Scientist: The target is a DUF695 domain-containing protein from Chitinophagaceae, possibly just one domain of it: MKSEKATYVGFEFEVEGYPAIAIINTDLKNVEEQAQYTHSVFIEIMPDQYNEMGHPLEEEHDYLVAVEKEMIAYLESQTNSVHVGHTTVYRRREIIFYTKDPEPVQTFLEHFLSTIERENSFEIESDKEWQNVSAFYELL

The starting design is a 66-residue minibinder: MDEVDRAIIQAIYEFAKDHDPSPEILEEALEYVKELRRRMAEAGGRRGRPIAYSAEAFLSAKLKKQ

Computed backbone of the complex, before any changes:
Amino acid sequence: MKSEKATYVGFEFEVEGYPAIAIINTDLKNVEEQAQYTHSVFIEIMPDQYNEMGHPLEEEHDYLVAVEKEMIAYLESQTNSVHVGHTTVYRRREIIFYTKDPEPVQTFLEHFLSTIERENSFEIESDKEWQNVSAFYELL
Amino acid sequence: MDEVDRAIIQAIYEFAKDHDPSPEILEEALEYVKELRRRMAEAGGRRGRPIAYSAEAFLSAKLKKQ
Repeated sequence: MKSEKATYVGFEFEVEGYPAIAIINTDLKNVEEQAQYTHSVFIEIMPDQYNEMGHPLEEEHDYLVAVEKEMIAYLESQTNSVHVGHTTVYRRREIIFYTKDPEPVQTFLEHFLSTIERENSFEIESDKEWQNVSAFYELL
Repeated sequence: MDEVDRAIIQAIYEFAKDHDPSPEILEEALEYVKELRRRMAEAGGRRGRPIAYSAEAFLSAKLKKQ
């Protein structure tokens, strides 16, 4: 899988006084490659176990990582999608993909997320210019 | 409303990226992005959160360089 060989970089920032982390796939910084993937996919999962700063405890983090890996495995192999990374912001994990194929991604997420025992939602948006994540890539 | 607020956040980010504004202006920009994010959240919208978070991360990092 492309994400298994990719280099990810972490960014620490602050939202409303709480620490926040973004993990971003640096192999996707090329603008011409980005333009091929026309839609952003944001998946929100609310952890059940978190510390005072809203970050998942170790076991909950392992669960969220396993869920993310399962999504990566399907979306990279069965759709034309790339994994950007995720953010962790007070009591919220957001997993980020871009895709050429919004319809099969939506179908997959509707089924997959219904099996998850955490509060969740997702949103797929047209975003040819990668505006939703471009500021992270500028930090690289 | 959400579309306008998203466009303003993008413009603030592009201004900060393409220019070298003073720390005072960067602080005001960051606070305005946070305010716009809160407004969109109060309206029940989630469409603006990703663009706001990335802009906030960028502005915060740029302020630390000052």

Where do they meet?

Colleague: The binder's third helix lies against a hydrophobic patch that includes target Phe13, Val15, Val89, Ala135 and Phe136. Its first two helices and an arginine-rich loop reach the surrounding residues, many of them glutamates. All structures and binding effects here are predictions, not measurements, and may be mistaken.

Scientist: Each step is compared with the baseline, the best design so far. Binder loop residue Arg46 forms a salt bridge with target Glu44, close to target Arg92. True or false: Arg46Gln is predicted to bind less tightly than the baseline.

Colleague: False; predicted binding is roughly equal, so Arg46 stays. Glutamine finds no lasting partner. Losing the attraction to Glu44 may be offset by relieving repulsion from Arg92.

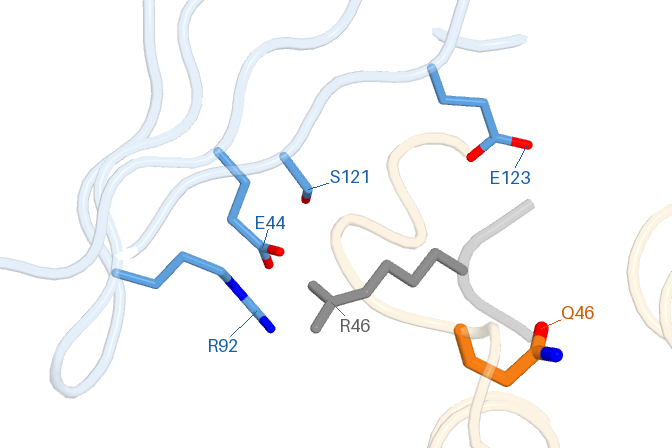
Arg46Gln near target Glu44 and Arg92, with the old side chain gray, the new one orange and target residues blue. Here and below, any dashes link polar atoms that lie close in one sampled model; the discussion ignores those that don't recur across predictions.

Scientist: In that loop, Arg49 pairs with target Glu44 and Glu94 and lies against target Arg92, while Glu56 in helix 3 grazes target Val15. Do Arg49Tyr and Glu56Leu together tend to improve or spoil predicted binding?

Colleague: They tend to spoil it, and both are dropped. The binder cannot be placed reliably, so no contacts tell us which replacement is responsible.

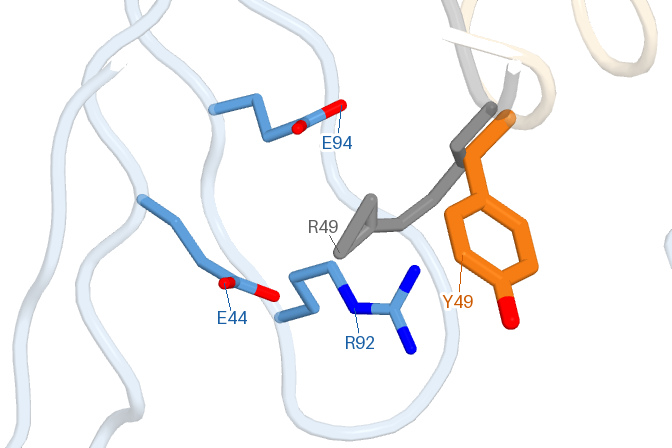
Arg49Tyr beside target Glu44, Arg92 and Glu94.

Scientist: Binder Arg47, also in the loop, makes a salt bridge with target Glu125. Tighter or looser after Arg47Gln?

Colleague: Neither, really, as modelled, so Arg47 remains. Glutamine rests against target Arg92 and hydrogen-bonds to it, perhaps trading one polar contact for another of similar worth.

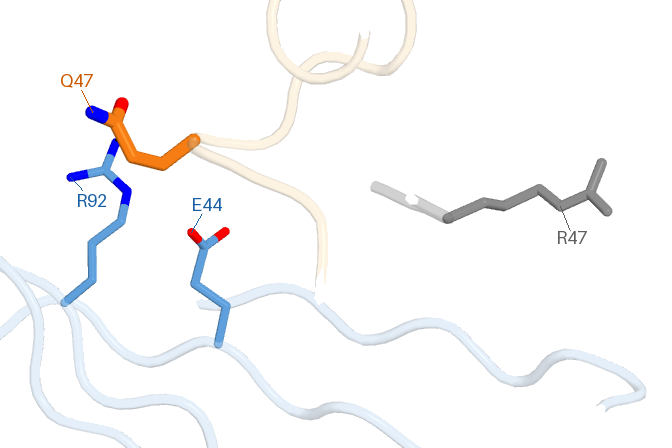
Arg47Gln near target Glu44 and Arg92, with the old binder laid onto the new pose.

Scientist: Tyr53 in binder helix 3 covers target Val15 and Val89. True or false: Tyr53His weakens predicted binding.

Colleague: False; it is about level, and tyrosine stays. Histidine keeps Val89 and hydrogen-bonds to target Glu94, while binder Arg37 and Ala61 settle against target Glu16 and Leu139, respectively. These gains may compensate for losing Val15.

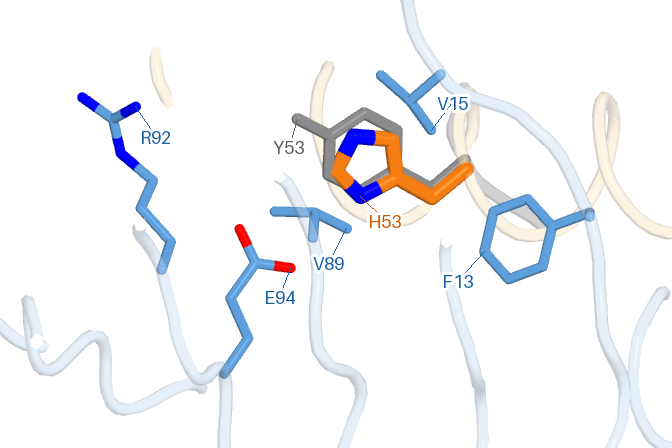
Tyr53His among target Val15, Val89 and Glu94.

Scientist: Binder Tyr13, in helix 1, rests on target Ala135. Tell me whether Tyr13Ser is expected to improve or spoil binding.

Colleague: It is expected to spoil it and is discarded. No dependable bound structure emerges, but serine is plausibly too small to cover the surface that a ring does.

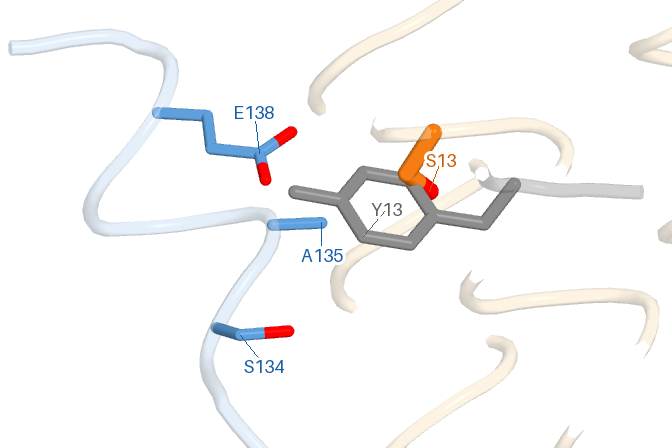
Tyr13Ser beside target Ser134, Ala135 and Glu138.

Scientist: Back to binder Tyr53, on target Val15 and Val89. Tighter or looser after Tyr53Trp?

Colleague: Looser, by prediction, so the baseline stands. The binder's placement is uncertain; the double ring may be too bulky for a space that accepts tyrosine or histidine.

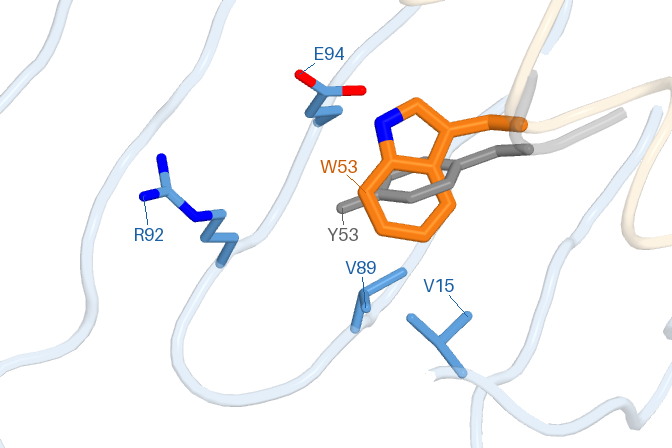
Tyr53Trp near target Val15, Val89, Arg92 and Glu94.

Scientist: In binder helix 3, Ile51 touches target Gln131. Ser54 hydrogen-bonds to the backbone of target Asn132 and nestles against Val133, Ala135 and Phe136. True or false: Ile51Val with Ser54Lys binds less tightly.

Colleague: True, in the prediction, and neither is kept. There is no trustworthy bound arrangement. A long, charged lysine in serine's snug position is my suspect, but the two effects are not separated.

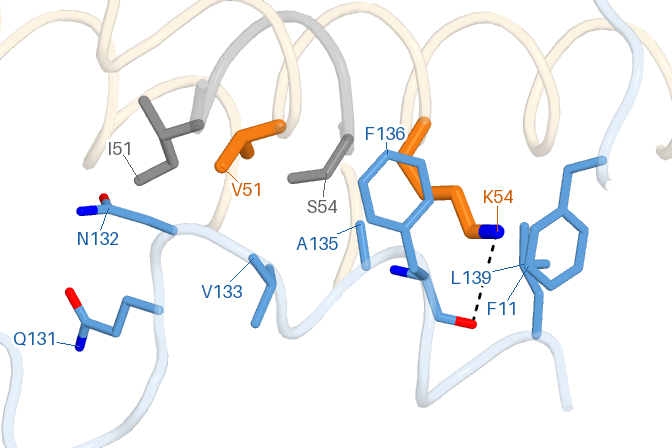
Ile51Val and Ser54Lys with target Gln131, Asn132, Val133, Ala135 and Phe136.

Scientist: Lys17 in binder helix 1 lies against target Glu138. Does Lys17Ile tend to help or harm modelled binding?

Colleague: It tends to harm it, so lysine stays. The complex is too uncertain to read contacts from, though a flexible, positive side chain probably suits glutamate better than a branched hydrocarbon does.

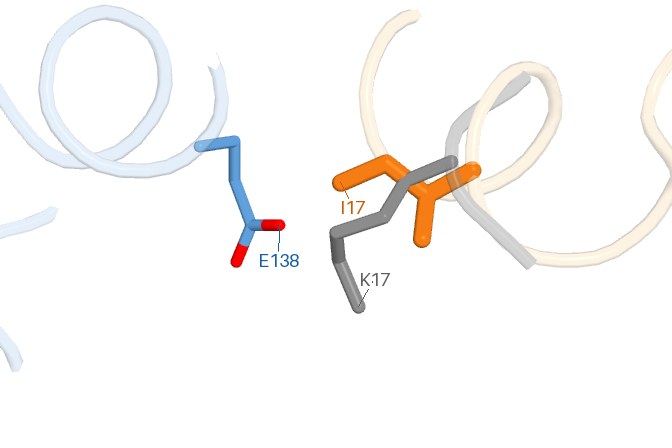
Lys17Ile beside target Glu138.

Scientist: Pro50, at the start of binder helix 3, touches target Phe42 and Asn132. Tighter or looser after Pro50Leu?

Colleague: Neither is predicted, and proline remains. Leucine keeps both contacts and adds target Ile96 and Val133. The extra packing may only balance the loss of proline's rigidity, which suits the start of a helix.

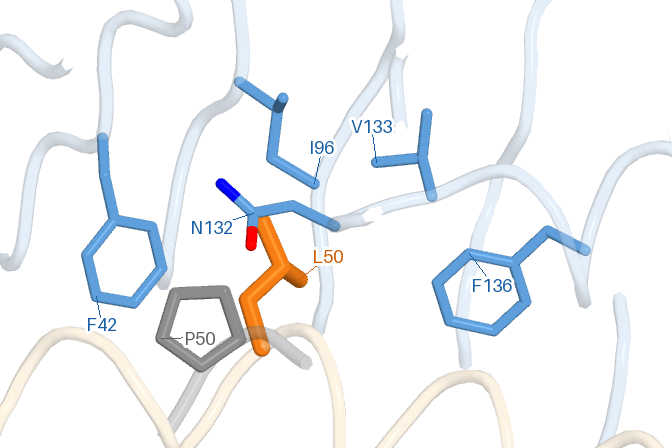
Pro50Leu among target Phe42, Ile96, Asn132 and Val133.

Scientist: Arg37 in binder helix 2 forms a salt bridge with target Glu16. True or false: Arg37Gln binds less tightly than the baseline.

Colleague: False; it is predicted to bind more tightly and becomes the baseline. Glutamine only brushes target Val15 and Glu16, and binder Arg38 also loses its bridge to Glu16. However, binder Lys34 gains a hydrogen bond to the backbone of target Glu14, and binder Tyr53 meets target Phe13 and hydrogen-bonds to target Arg92. The benefit may come from how the surrounding interface resettles.

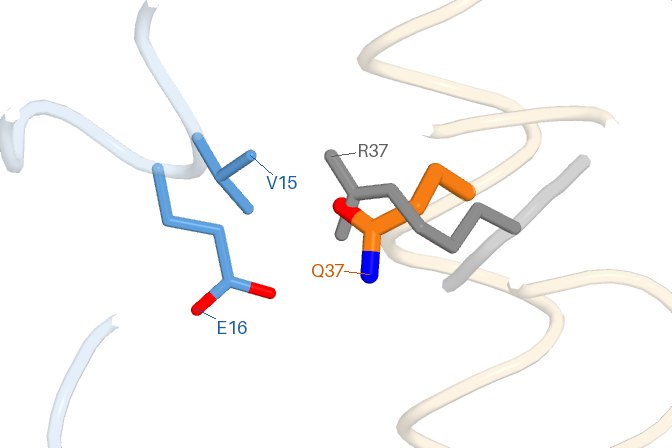
Arg37Gln beside target Val15 and Glu16.

Scientist: Binder Tyr13 sits on target Ala135, and binder Arg46 now bonds with target Glu44 and Ser121. Would Tyr13Phe with Arg46Lys improve or spoil binding?

Colleague: The pair is predicted to spoil it and is set aside. Phenylalanine touches target Ala135 and Glu138, lysine keeps both of arginine's partners, and binder Ser54 gains contact with target Val133. Binder Lys34 loses its backbone bond to target Glu14, but the contacts offer no clear explanation.

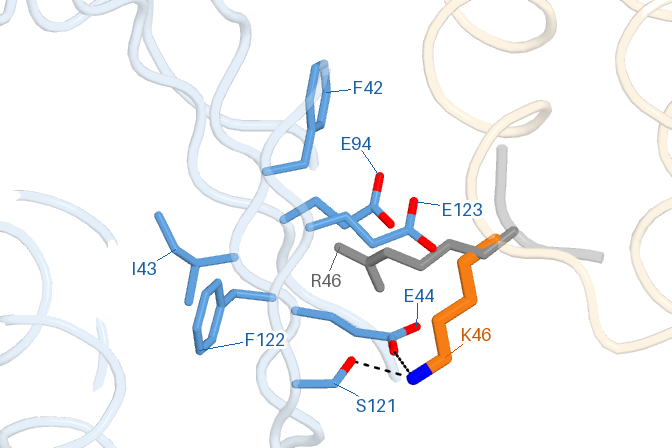
Arg46Lys near target Glu44 and Ser121.

Scientist: Take binder Tyr13, on target Ala135, along with binder Arg49, which bridges target Glu44 and Glu94 beside Arg92. Tighter or looser after Tyr13Phe with Arg49Ile?

Colleague: Tighter, as computed, and both join the baseline. Phenylalanine again touches target Ala135 and Glu138, while isoleucine has no persistent contact. Binder Gln37 gains a hydrogen bond to target Glu16 and binder Ser54 meets target Val133, though binder Tyr53 loses its bond to Arg92. Removing a positive charge beside that target arginine may help, but neither replacement can be credited alone.

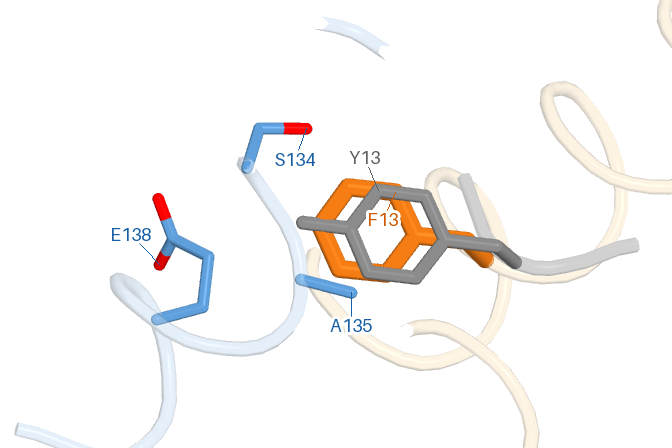
Tyr13Phe beside target Ser134, Ala135 and Glu138.

Scientist: Ser60 in binder helix 3 scarcely reaches the target's Phe13. True or false: Ser60Gln loosens binding.

Colleague: False; predicted binding tightens, and Gln60 is carried forward. It lies against target Glu14 and hydrogen-bonds to its backbone. Binder Lys34 gives up its bond to that backbone, and binder Phe58 loses contact with target Ala135. Glutamine's length probably lets it reach a partner that serine cannot.

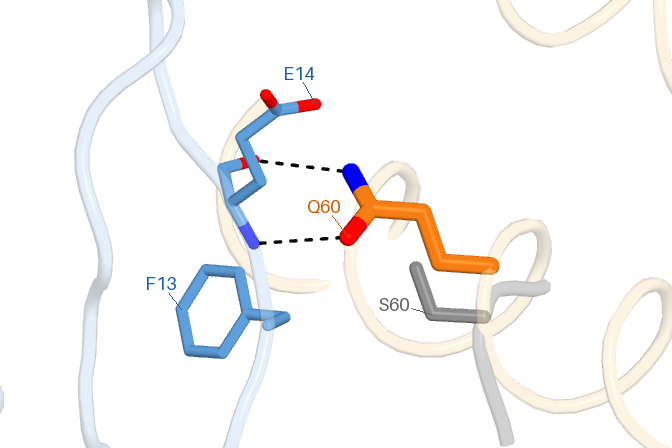
Ser60Gln beside target Phe13 and Glu14.

Scientist: Binder Tyr53 still covers target Val15 and Val89. Let me know whether Tyr53Leu tends to improve or spoil computed binding.

Colleague: It tends to spoil it, so tyrosine is retained. Leucine touches target Phe13, Thr87 and Val89 but leaves Val15. The binder also loses Lys34's salt bridge to target Glu14, Gln37's bond to target Glu16 and Ser54's contact with target Val133. Taken with histidine and tryptophan, this suggests that a single flat ring fits best.

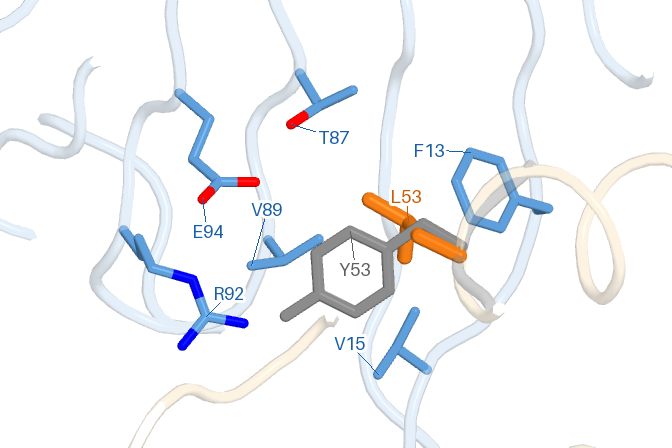
Tyr53Leu among target Phe13, Val15, Thr87 and Val89.

Scientist: Ala57 in binder helix 3 sits against target Phe13 and Phe136. Tighter or looser after Ala57Val?

Colleague: Far looser, in the prediction, so alanine stays. Valine touches both rings and adds target Leu139. But binder Ser54 shifts its hydrogen bond from the backbone of target Asn132 to that of Ala135, losing its packing there, and binder Gln37 loses its bond to target Glu16. The added bulk probably wedges the helix out of position.

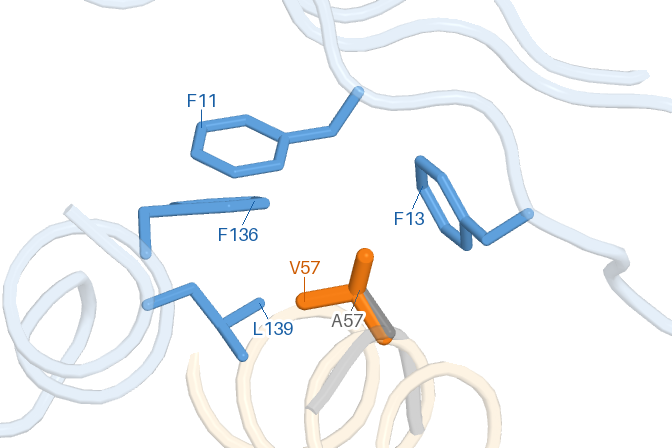
Ala57Val among target Phe11, Phe13, Phe136 and Leu139.

Scientist: Gln10 in binder helix 1 leans on target Gln131. True or false: Gln10Ile binds less tightly than the baseline.

Colleague: False; modelled binding is much the same, and Gln10 stays. Isoleucine touches the same residue, suggesting that this contact does not need an amide.

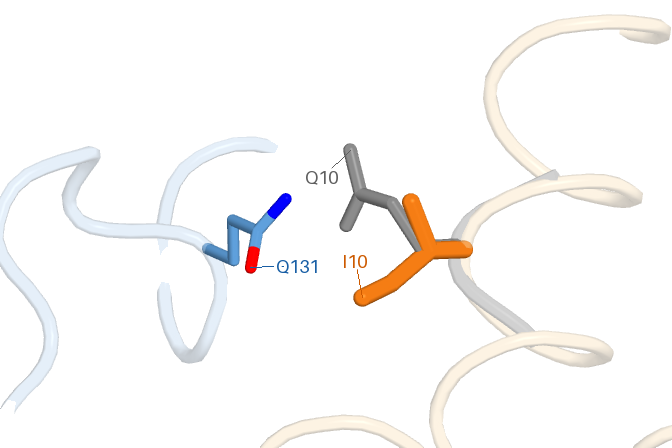
Gln10Ile beside target Gln131.

Scientist: In this baseline, binder loop residue Arg46 has no stable target partner. Does Arg46Lys alone improve or spoil predicted binding?

Colleague: It seems to do neither, so the baseline holds. Lysine hydrogen-bonds to target Arg92 through its own backbone, and the choice between these positive side chains apparently matters little here.

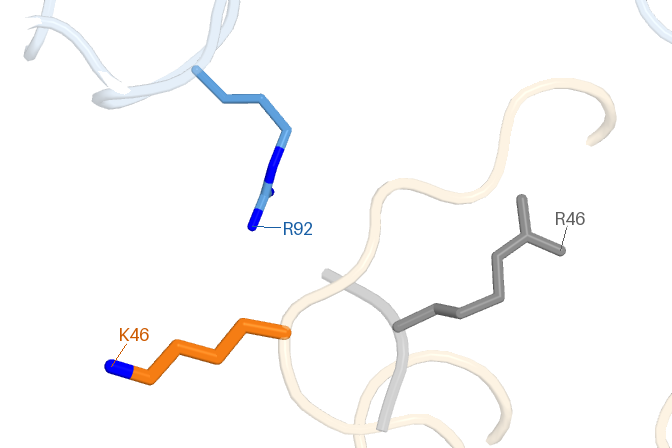
Arg46Lys near target Arg92, with the old binder laid onto the new pose.

Scientist: Binder Gln37 hydrogen-bonds to target Glu16, and binder Ala57 meets target Phe13 and Phe136. Tighter or looser after Gln37Arg with Ala57Val?

Colleague: Much looser, as modelled, and both are rejected. Binder Arg37 and Arg38 regain salt bridges to Glu16, valine touches both rings, and binder Phe58 meets target Ala135. Yet binder Lys34 loses its bridge to target Glu14, while binder Ser54 leaves target Val133 and again swaps its backbone partner from Asn132 to Ala135. Valine alone carries a large penalty, so it is the likely cause.

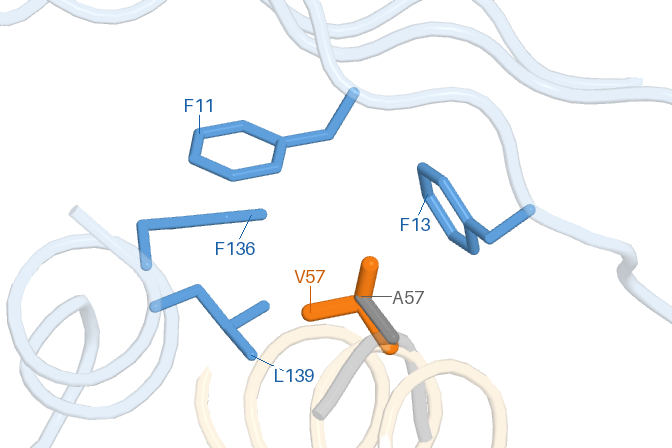
Ala57Val with target Phe13, Phe136 and Leu139.

Scientist: Which design comes out best overall?

Colleague: The one carrying Tyr13Phe, Arg37Gln, Arg49Ile and Ser60Gln. It has a confidently modelled interface and is predicted to bind far better than the start: MDEVDRAIIQAIFEFAKDHDPSPEILEEALEYVKELQRRMAEAGGRRGIPIAYSAEAFLQAKLKKQ

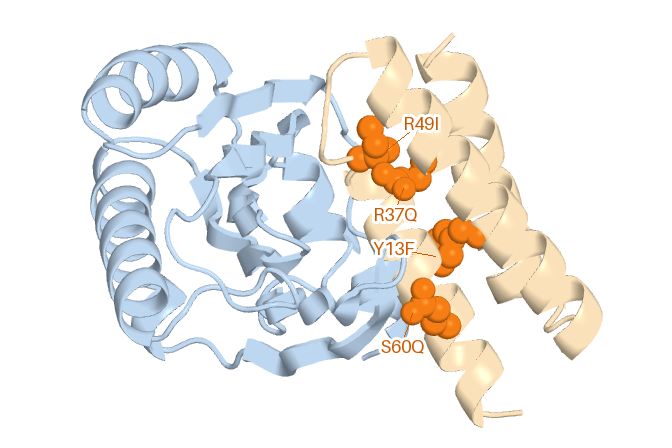
The whole final complex, with the target pale blue, the binder pale orange and side chains that differ from the start as orange spheres.

Scientist: So what does this target want from a binder?

Colleague: The predictions favor a closely seated helix 3: a single aromatic ring at binder position 53 over target Val15 and Val89, a small alanine at 57 against target Phe13 and Phe136, and probably serine at 54, bonded to the backbone of target Asn132. Binder Phe58 and Ala61 cover target Leu139, though alternatives there are untested.

Around that core, they favor binder glutamines at 37 and 60, facing target Glu16 and the Glu14 backbone, an aromatic ring at 13, and lysine at 17 beside target Glu138. Binder positions 10, 46, 47 and 50 tolerate the single replacements tried, and the loop's salt bridges appear individually dispensable.

They disfavor serine at 13, isoleucine at 17, tryptophan or leucine at 53, probably lysine at 54, and above all valine at 57, where an added hydrophobic contact seems to cost the fit of the surrounding interface.